# Editing a minibinder against an SCP2 domain-containing protein

The target was an SCP2 domain-containing protein from Actinomycetes, and the binder was a helical miniprotein of 92 residues.

Target sequence: MPDLSVEAISRLSPSELIALIDQLEPTTDGLADIDIDEIARLIDPAKLKGDEFVRLISGLQRLSGGTVDIARMGPQTFARLISGASKGQLDEVLSRPELRALILGEIFRRMTTHLRKEKARDVNAVVHWRFSGGSGEGGYDRYETVIADGACTVNRDMANSSRVTITMPPQDFLRLITSNASAPVLFMTGKLKLRGDLPFAAGMLSMFDLPKP

Starting binder sequence: SSSQEKFRKIFRKIFLKLFDRLQKKTGSSSITEEDFEELLEKNVEKVDDFFNEVFEYFFENNPDGDFDLDFDEDDLDKAIDEFIDYLIPYLD

Predicted starting complex, target first:
């Protein structure tokens, strides 16, 4: 049985860590004792070669659903990993539908927990999010956020009419939420598209206080 | 055309004015729009501050998003100069 302590894992090279993760099953004894946030803090995307970033993320995704879960990663660690990844590394991760769904799902889950209640107090709105290059209807991965009663929830049902629909490549969305791209710049270059209530859309992003790296 | 198209045209017009001002202040016509976009991506917080100022200028006068495409560009000259002066040291 490989040593799964944080101390042992911290001594591994990226390729050794990938090999270790490849040996593990979601049901492996001792996996529940791994602190995913501490392991993730040891990962520096800038020191990864070739496809090591996408292989690490894929390996962690394969082990998730049990006691190892990307949702256990702290918000600052998650933001740091996404912000520190190169454009090519993000493109590789987002080219995989299962990883794209994992990443986007986790971002929206965090958005629902980081709503600034004072700014959202009297807001009642449905926002549709469409991410290009997806496998859903029309080539989009779609998310609905509902802001009501000082709370934000997320779903994939898309059952409500939207007040605003925001469309962009998922790569640009990841850069936007990590402060590596500006929404006005994405808008004026055509990468971010809006339909609906433009004044509402302009103020909407200020309702969320997402962790910065 | 929709309010979104009008607003995009205004932002594009302001982007081109910023780009022209950068070229004039540096004395270089070899800087491309792509180079300028990269410069903006290195300075996201300041870019957001500038475009929030632009946004407030237009929405204070047009809360329904019915923008006048013939706005007086000189109203933004001070903000444009200050923003470009901030960015120049970050050129490679």
């Amino acid at each position: 049985m490989p040593d799964l302590s944080v101390e042992a894992i911290s001594r591994l090279s990226p390729s050794e860590l990938i090999a270790l993760i490849d040996q593990l099953e979601p049901t492996t004894d001792g996996l529940a004792d791994i602190d995913i946030d501490e392991i993730a803090r040891l990962i520096d995307p800038a020191k990864l070669k070739g496809d090591e970033f996408v292989r690490l993320i894929s390996g962690l995704q394969r082990l998730s659903g049990g006691t190892v879960d990307i949702a256990r990663m702290g918000p600052q660690t998650f933001a740091r990993l996404i912000s520190g990844a190169s454009k090519g590394q993000l493109d590789e991760v987002l080219s995989r539908p299962e990883l794209r769904a994992l990443i986007l799902g986790e971002i929206f889950r965090r958005m629902t927990t980081h709503l600034r209640k004072e700014k959202a107090r009297d807001v009642n709105a449905v926002v549709h999010w469409r991410f290009s290059g997806g496998s859903g209807e029309g080539g989009y991965d779609r998310y609905e956020t509902v802001i009501a009663d000082g709370a934000c929830t997320v779903n994939r049902d898309m059952a409500n009419s939207s007040r605003v629909t925001i469309t962009m490549p998922p790569q640009d969305f990841l850069r936007l939420i990590t402060s590596n791209a500006s929404a006005p710049v994405l808008f004026m270059t055509g990468k971010l598209k809006l339909r609906g209530d433009l004044p509402f859309a302009a103020g909407m992003l200020s309702m969320f206080d997402l962790p910065k790296p | 055309s929709s309010s979104q198209e009008k607003f995009r045209k205004i932002f594009r017009k302001i982007f081109l004015k910023l780009f022209d001002r950068l070229q004039k202040k540096t004395g270089s016509s070899s800087i491309t729009e792509e180079d300028f976009e990269e410069l903006l991506e290195k300075n996201v917080e300041k870019v957001d501050d500038f475009f929030n100022e632009v946004f407030e200028y237009f929405f204070e006068n047009n809360p329904d998003g019915d923008f006048d495409l013939d706005f007086d560009e000189d109203d933004l000259d001070k903000a444009i100069d200050e923003f470009i002066d901030y960015l120049i040291p970050y050129l490679d």

The site lay near the target's C-terminal end. It included a polar loop from S179 to S182, a largely hydrophobic helix carrying P184, V185, F187 and M188, the strand residue L194, and a further helix bearing L198, P199 and A202. The starting binder met this surface with its first and third helices.

All structures and binding effects described here were computed, and none was measured. Each step edited the working design, meaning the best binder so far, and was compared with it.

## 1. Q4A

Q4, in the binder's first helix, lay against target F187 and L194 and hydrogen-bonded to the L194 backbone. The Q4A mutation was predicted to boost affinity for the target, and it entered the working design.

Alanine gave up those contacts and touched target L198 instead. A methyl group may have suited this hydrophobic spot better than a flexible amide, and alanine also favors helices. A hydrogen bond need not be a net gain, since its partners must first shed water.

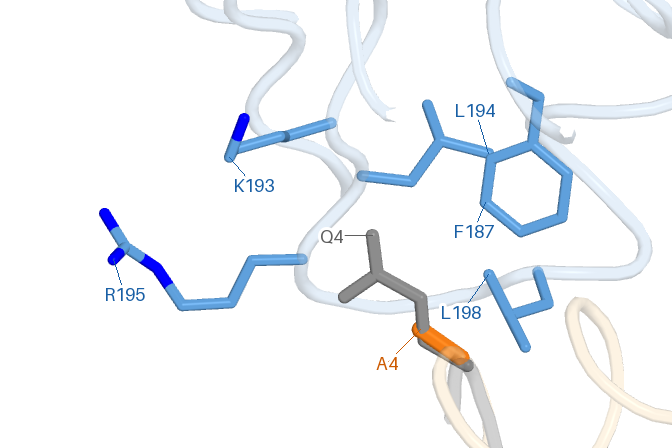
Q4A near target F187, L194 and L198, with the old side chain in gray, the new one in orange and target residues in blue. Only one of the repeated predictions is pictured each time, with dashes for its possible hydrogen bonds; the text goes by what most predictions agree on, which may be fewer bonds.

## 2. F51L

F51, in the binder's third helix, rested on target P184. In this binder, F51L sharply reduced predicted binding, and the phenylalanine was kept.

The variant could not be placed on the target with confidence, so its contacts could not be read. Aromatic faces stack well against proline rings, and leucine, though hydrophobic, is smaller and has no such face. Losing that fit was a plausible cause.

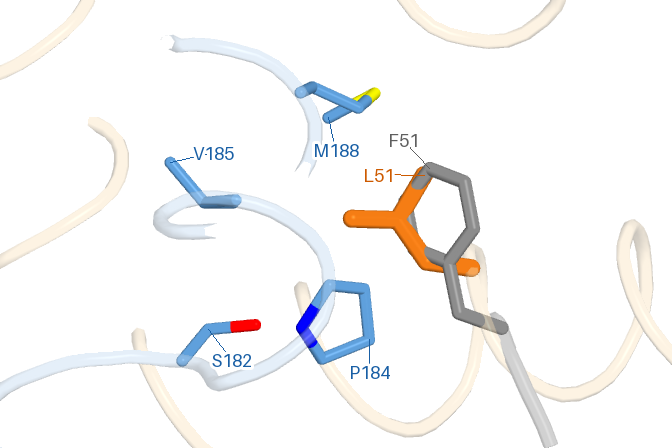
F51L beside target S182, P184, V185 and M188.

## 3. R8D + V44Q

Binder R8, in the first helix, lay on target F187 and hydrogen-bonded to its backbone, while V44, in the third, touched target A181 and S182. The modelled interaction lost strength against the working design, and both edits were dropped.

D8 formed a salt bridge with target R195 but left F187. Q44 hydrogen-bonded to the target's S179 backbone and still touched S182. Other contacts shifted too: binder A4 moved from L198 to R195, F11 lost P184, and E41 traded its salt bridge with R175 for contact with A181 and V185. The new polar bonds apparently did not repay this rearrangement, though neither edit could be blamed alone.

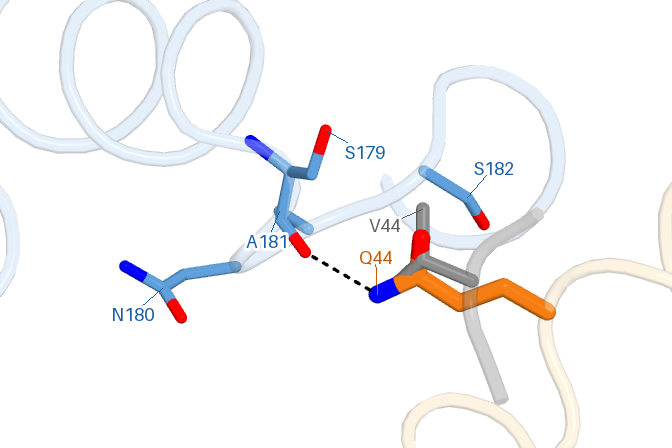
V44Q beside target S179, N180, A181 and S182.

## 4. A4Y

Binder A4 touched target L198. A4Y yielded a binder predicted to grip the target less firmly than the working design, so alanine stayed.

Tyrosine reached target F187, K193 and L194 but lost L198. Like the original glutamine, it was probably too long to settle close to L198, and touching more of the target did not compensate.

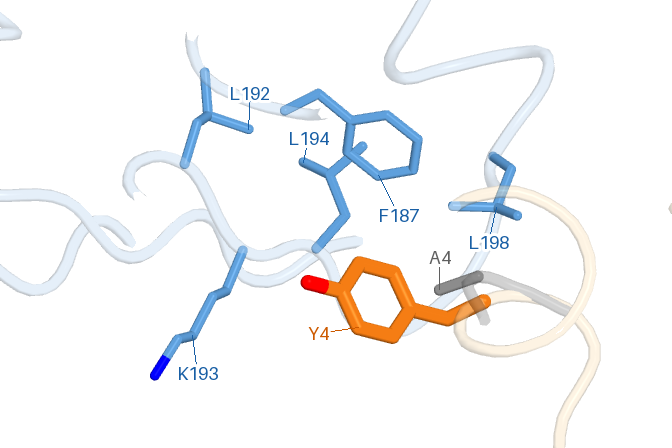
A4Y among target F187, K193, L194 and L198.

## 5. A4T

The same binder alanine, next to target L198, was changed to threonine. The A4T mutation left predicted affinity about the same and was not adopted.

Threonine held on to L198 and added L194. Across the four residues seen here, size offered the simplest reading: the two small ones touched L198 and fared better than the two long ones.

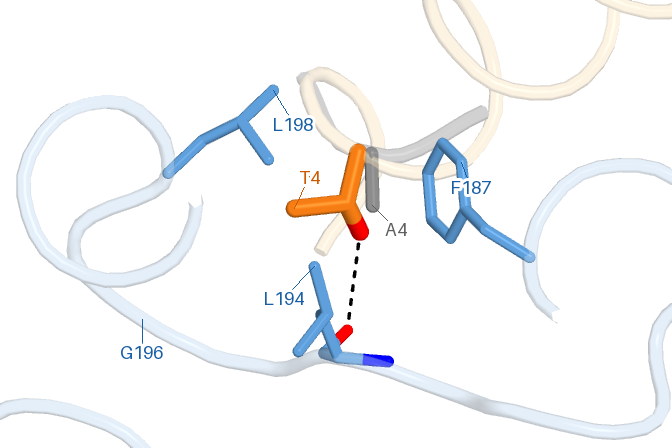
A4T near target F187, L194, G196 and L198.

## 6. V44S

Binder V44 sat against A181 and S182 in the target's loop. In this binder, V44S did not appreciably alter predicted binding, and valine remained.

Serine kept S182, lost A181 and hydrogen-bonded to the S179 backbone. A loop with accessible backbone groups can accept either a polar partner or a small hydrophobic one, and the trade seemed roughly even.

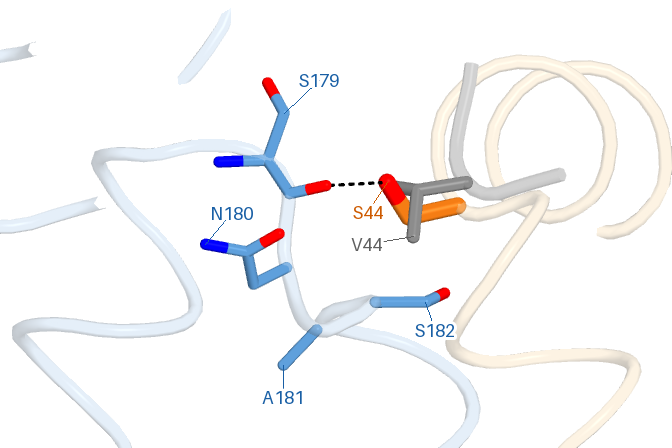
V44S beside the target loop from S179 to S182.

## 7. R8A + P63G

Binder R8 contacted target F187 through both packing and a backbone hydrogen bond, whereas P63, in a binder loop, had no consistent target contact. The variant's computed interaction was weaker than the working design's, and the pair was discarded.

A8 still touched F187 but could not make the hydrogen bond, and G63 stayed clear of the target. Losing arginine's reach may have mattered. However, replacing rigid proline with flexible glycine could also have loosened the binder.

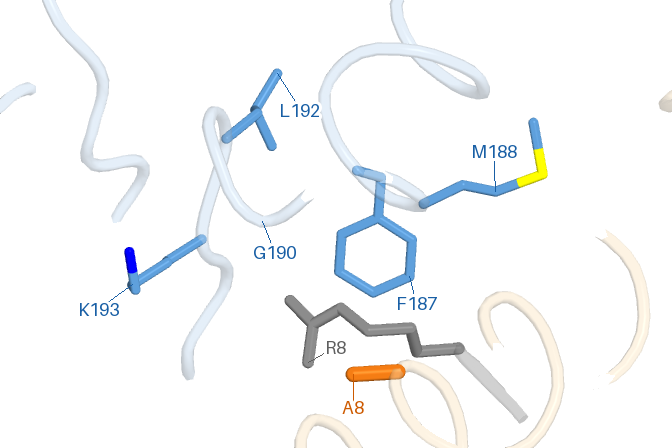
R8A near target F187, M188 and G190.

## 8. F11Y + N43H

F11, in the binder's first helix, covered target P184, F187 and M188, while the binder loop residue N43 made no steady contact. F11Y + N43H yielded a binder predicted to grip the target more firmly, and both edits joined the working design.

Y11 covered the same residues, preserving an aromatic ring on this hydrophobic patch, and H43 did not engage the target. The contacts therefore did not explain the gain or show which edit supplied it.

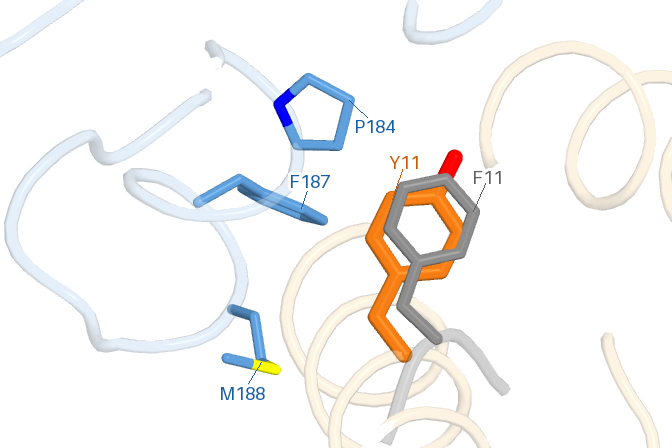
F11Y against target P184, F187 and M188.

## 9. F7L + E41N

Binder F7, in the first helix, leaned on target F187, and E41, in the second, formed a salt bridge with target R175. Together the mutations boosted predicted affinity, and both were carried forward.

L7 kept the contact with F187. N41 gave up the salt bridge, touched target A181 and hydrogen-bonded to the S182 backbone. Binder E37 and L40 also came to rest on target V185. The short, neutral amide may have let the second helix settle closer, though the smaller residue at position 7 could have contributed.

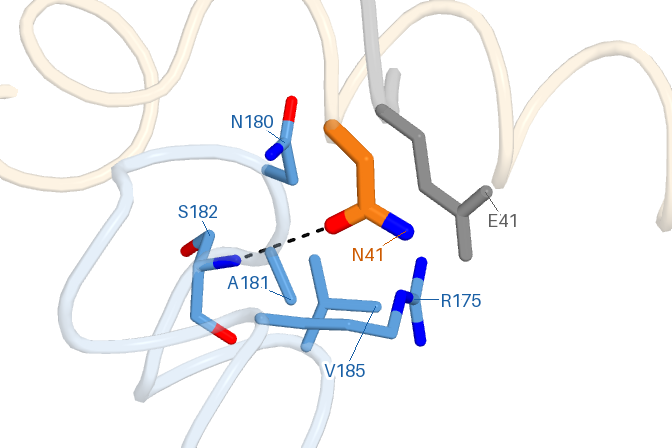
E41N near target R175, A181, S182 and V185.

## 10. R8W + F55L

Binder R8 now lay across target F187 and M188, and F55, in the third helix, covered target L198, P199 and A202. In this binder, R8W + F55L reduced predicted binding, so neither was kept.

W8 maintained the packing and hydrogen-bonded to the backbones of F187 and M188, but L55 only grazed A202. Binder R12 also lost target M188, and V44 lost S179. Uncovering the patch around P199 was a likely cost, although the bulky tryptophan may also have disturbed the fit.

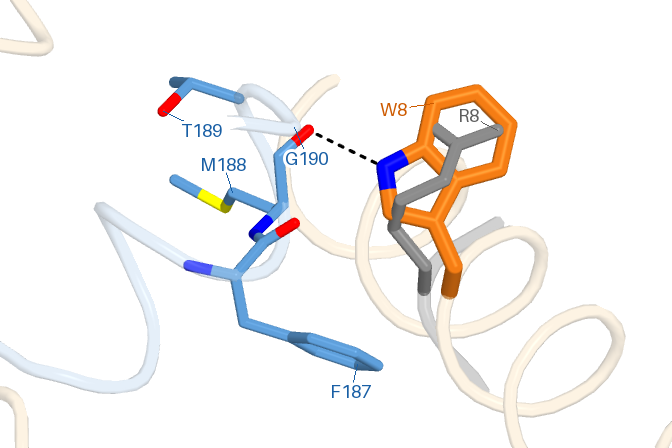
R8W beside target F187, M188, T189 and G190.

## 11. R12Y + V44N

Binder R12, in the first helix, touched target M188, and V44 touched target S179, A181 and S182. The modelled interaction roughly kept the strength of the working design, which stayed unchanged.

Y12 scarcely reached M188. N44 lost A181 but kept S179 and S182 and hydrogen-bonded to the S179 backbone, while binder V47 gained contact with target P184. As with serine, a polar residue at position 44 seemed acceptable, though the two edits might have offset each other.

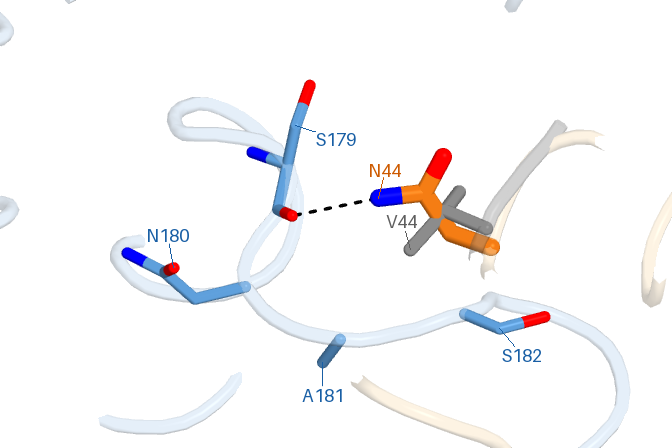
V44N beside target S179, N180, A181 and S182.

## 12. K78D

K78, in the binder's fourth helix, had no lasting contact with the target. K78D yielded a binder expected to grip about as firmly as the working design, and it was not retained.

Aspartate made no steady contact either. Reversing a charge this far from the site apparently mattered little.

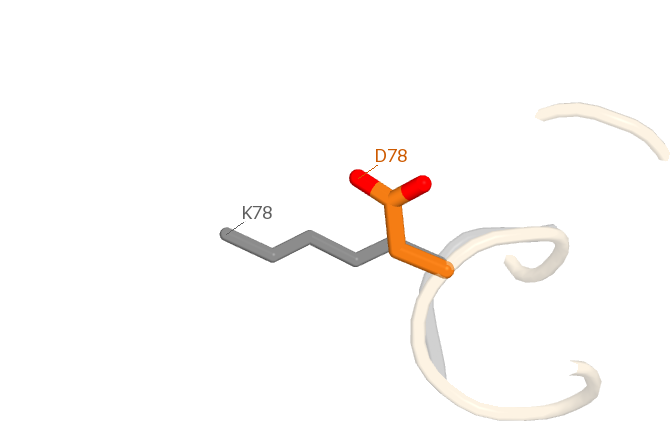
K78D, with no target residue close enough to be drawn.

## 13. R12Y

This time binder R12, which rested on target M188, was edited alone. The R12Y mutation spared predicted affinity without improving it, so arginine stayed.

Tyrosine again only brushed M188, suggesting that this contact contributed little. The result also made it less likely that step 11 had concealed two opposing effects.

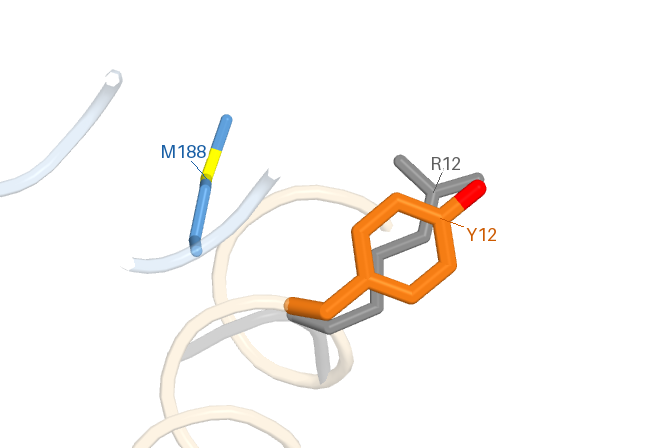
R12Y next to target M188.

## 14. F15G

F15, further along the binder's first helix, also lay on target M188. In this binder, F15G left computed binding essentially unaltered, and it was not adopted.

Glycine made almost no contact with M188, and binder V44 lost target S179. Removing a whole ring at so little cost suggested that position 15 was peripheral, perhaps because R8 and Y11 already covered M188. Glycine does tend to destabilize helices, a cost this comparison might have missed.

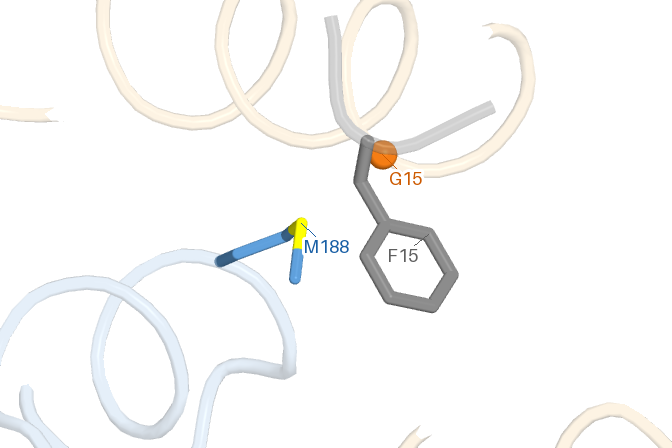
F15G next to target M188.

## 15. Y11F

Binder Y11 covered target P184, F187 and M188, and this edit restored the starting phenylalanine. The variant's predicted interaction about matched the working design's, and tyrosine was kept.

F11 held P184 and F187, although both it and binder R12 lost M188. The hydroxyl thus seemed dispensable in this background, which cautioned against crediting the gain in step 8 to tyrosine alone.

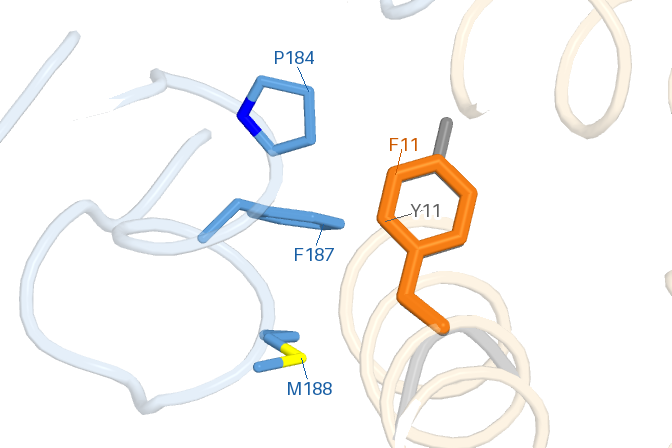
Y11F against target P184, F187 and M188.

## 16. Y11F + R12Y

Binder Y11, on target P184, F187 and M188, was edited together with R12, on M188. The pair yielded a binder predicted to hold the target just about as firmly, and the working design stood.

Here F11 kept all of tyrosine's contacts, Y12 made only glancing contact with M188, and binder V44 lost target S179. Two individually neutral edits remained neutral together, consistent with either aromatic ring serving at position 11.

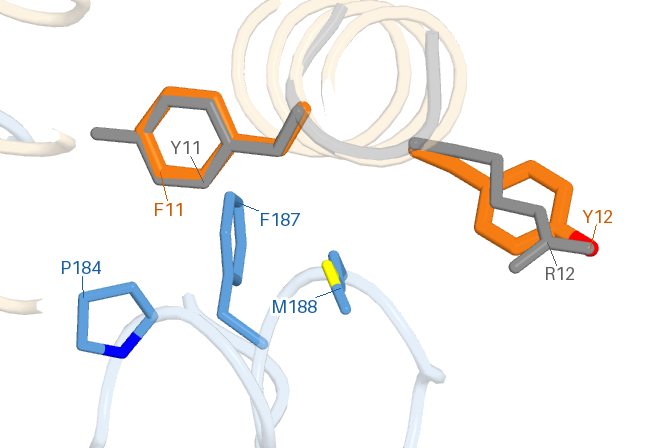
Y11F + R12Y near target P184, F187 and M188.

## 17. E73L + D92Q

Neither E73, in the binder's fourth helix, nor D92, at its C-terminus, regularly touched the target. The mutations left predicted affinity about where it was and were not carried forward.

L73 and Q92 also stayed off the interface, which probably explained why removing two negative charges had so little effect.

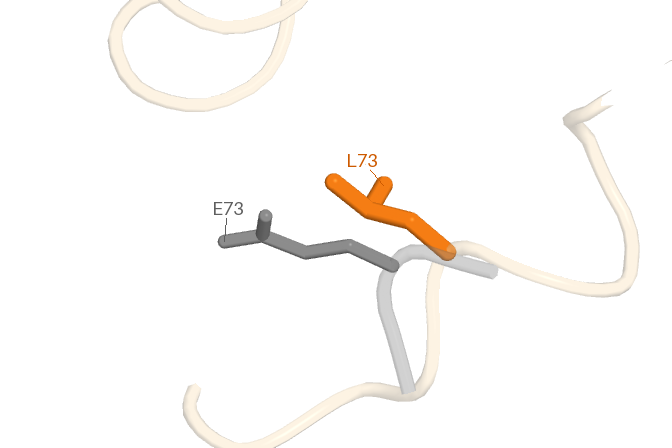
E73L, with no target residue near enough to be shown.

## The resulting design

The best design overall emerged from step 9 and carried Q4A + F7L + F11Y + E41N + N43H. Its predicted binding was far better than the starting binder's, and its interface was modelled with confidence.

Final binder sequence: SSSAEKLRKIYRKIFLKLFDRLQKKTGSSSITEEDFEELLNKHVEKVDDFFNEVFEYFFENNPDGDFDLDFDEDDLDKAIDEFIDYLIPYLD

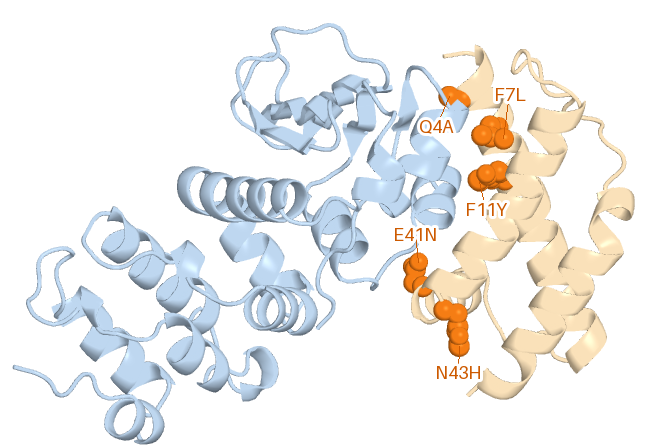
The whole final complex, with the target in pale blue, the binder in pale orange and side chains that differ from the start as orange spheres.

## What this target wants from a binder

The predictions favored aromatic cover over the target's hydrophobic surface. The clearest case was binder F51 on target P184, where leucine caused a large predicted loss. F55 over L198, P199 and A202 also looked worth keeping, though it was changed only in a pair. Position 11 accepted phenylalanine or tyrosine over P184, F187 and M188.

Nearby, the models favored alanine or threonine at binder position 4, beside target L198, and accepted leucine at position 7, on F187. Arginine was the safest choice at position 8, since every variant replacing it fared worse, although each carried a second edit.

At the target's loop, the favored design used N41 to reach the S182 backbone, a change that arrived together with L7. Binder position 44 tolerated valine, serine or asparagine. Binder D48 hydrogen-bonded to target S182, V47 touched the same residue, F59 touched P199, and E37 and L40 touched V185, but none of these was tested. Binder positions 12, 15, 73, 78 and 92 were indifferent to the edits tried.

The predictions argued against shrinking the aromatics at positions 51 and 55, placing a long side chain at position 4, and giving up hydrophobic packing merely to add a hydrogen bond or salt bridge.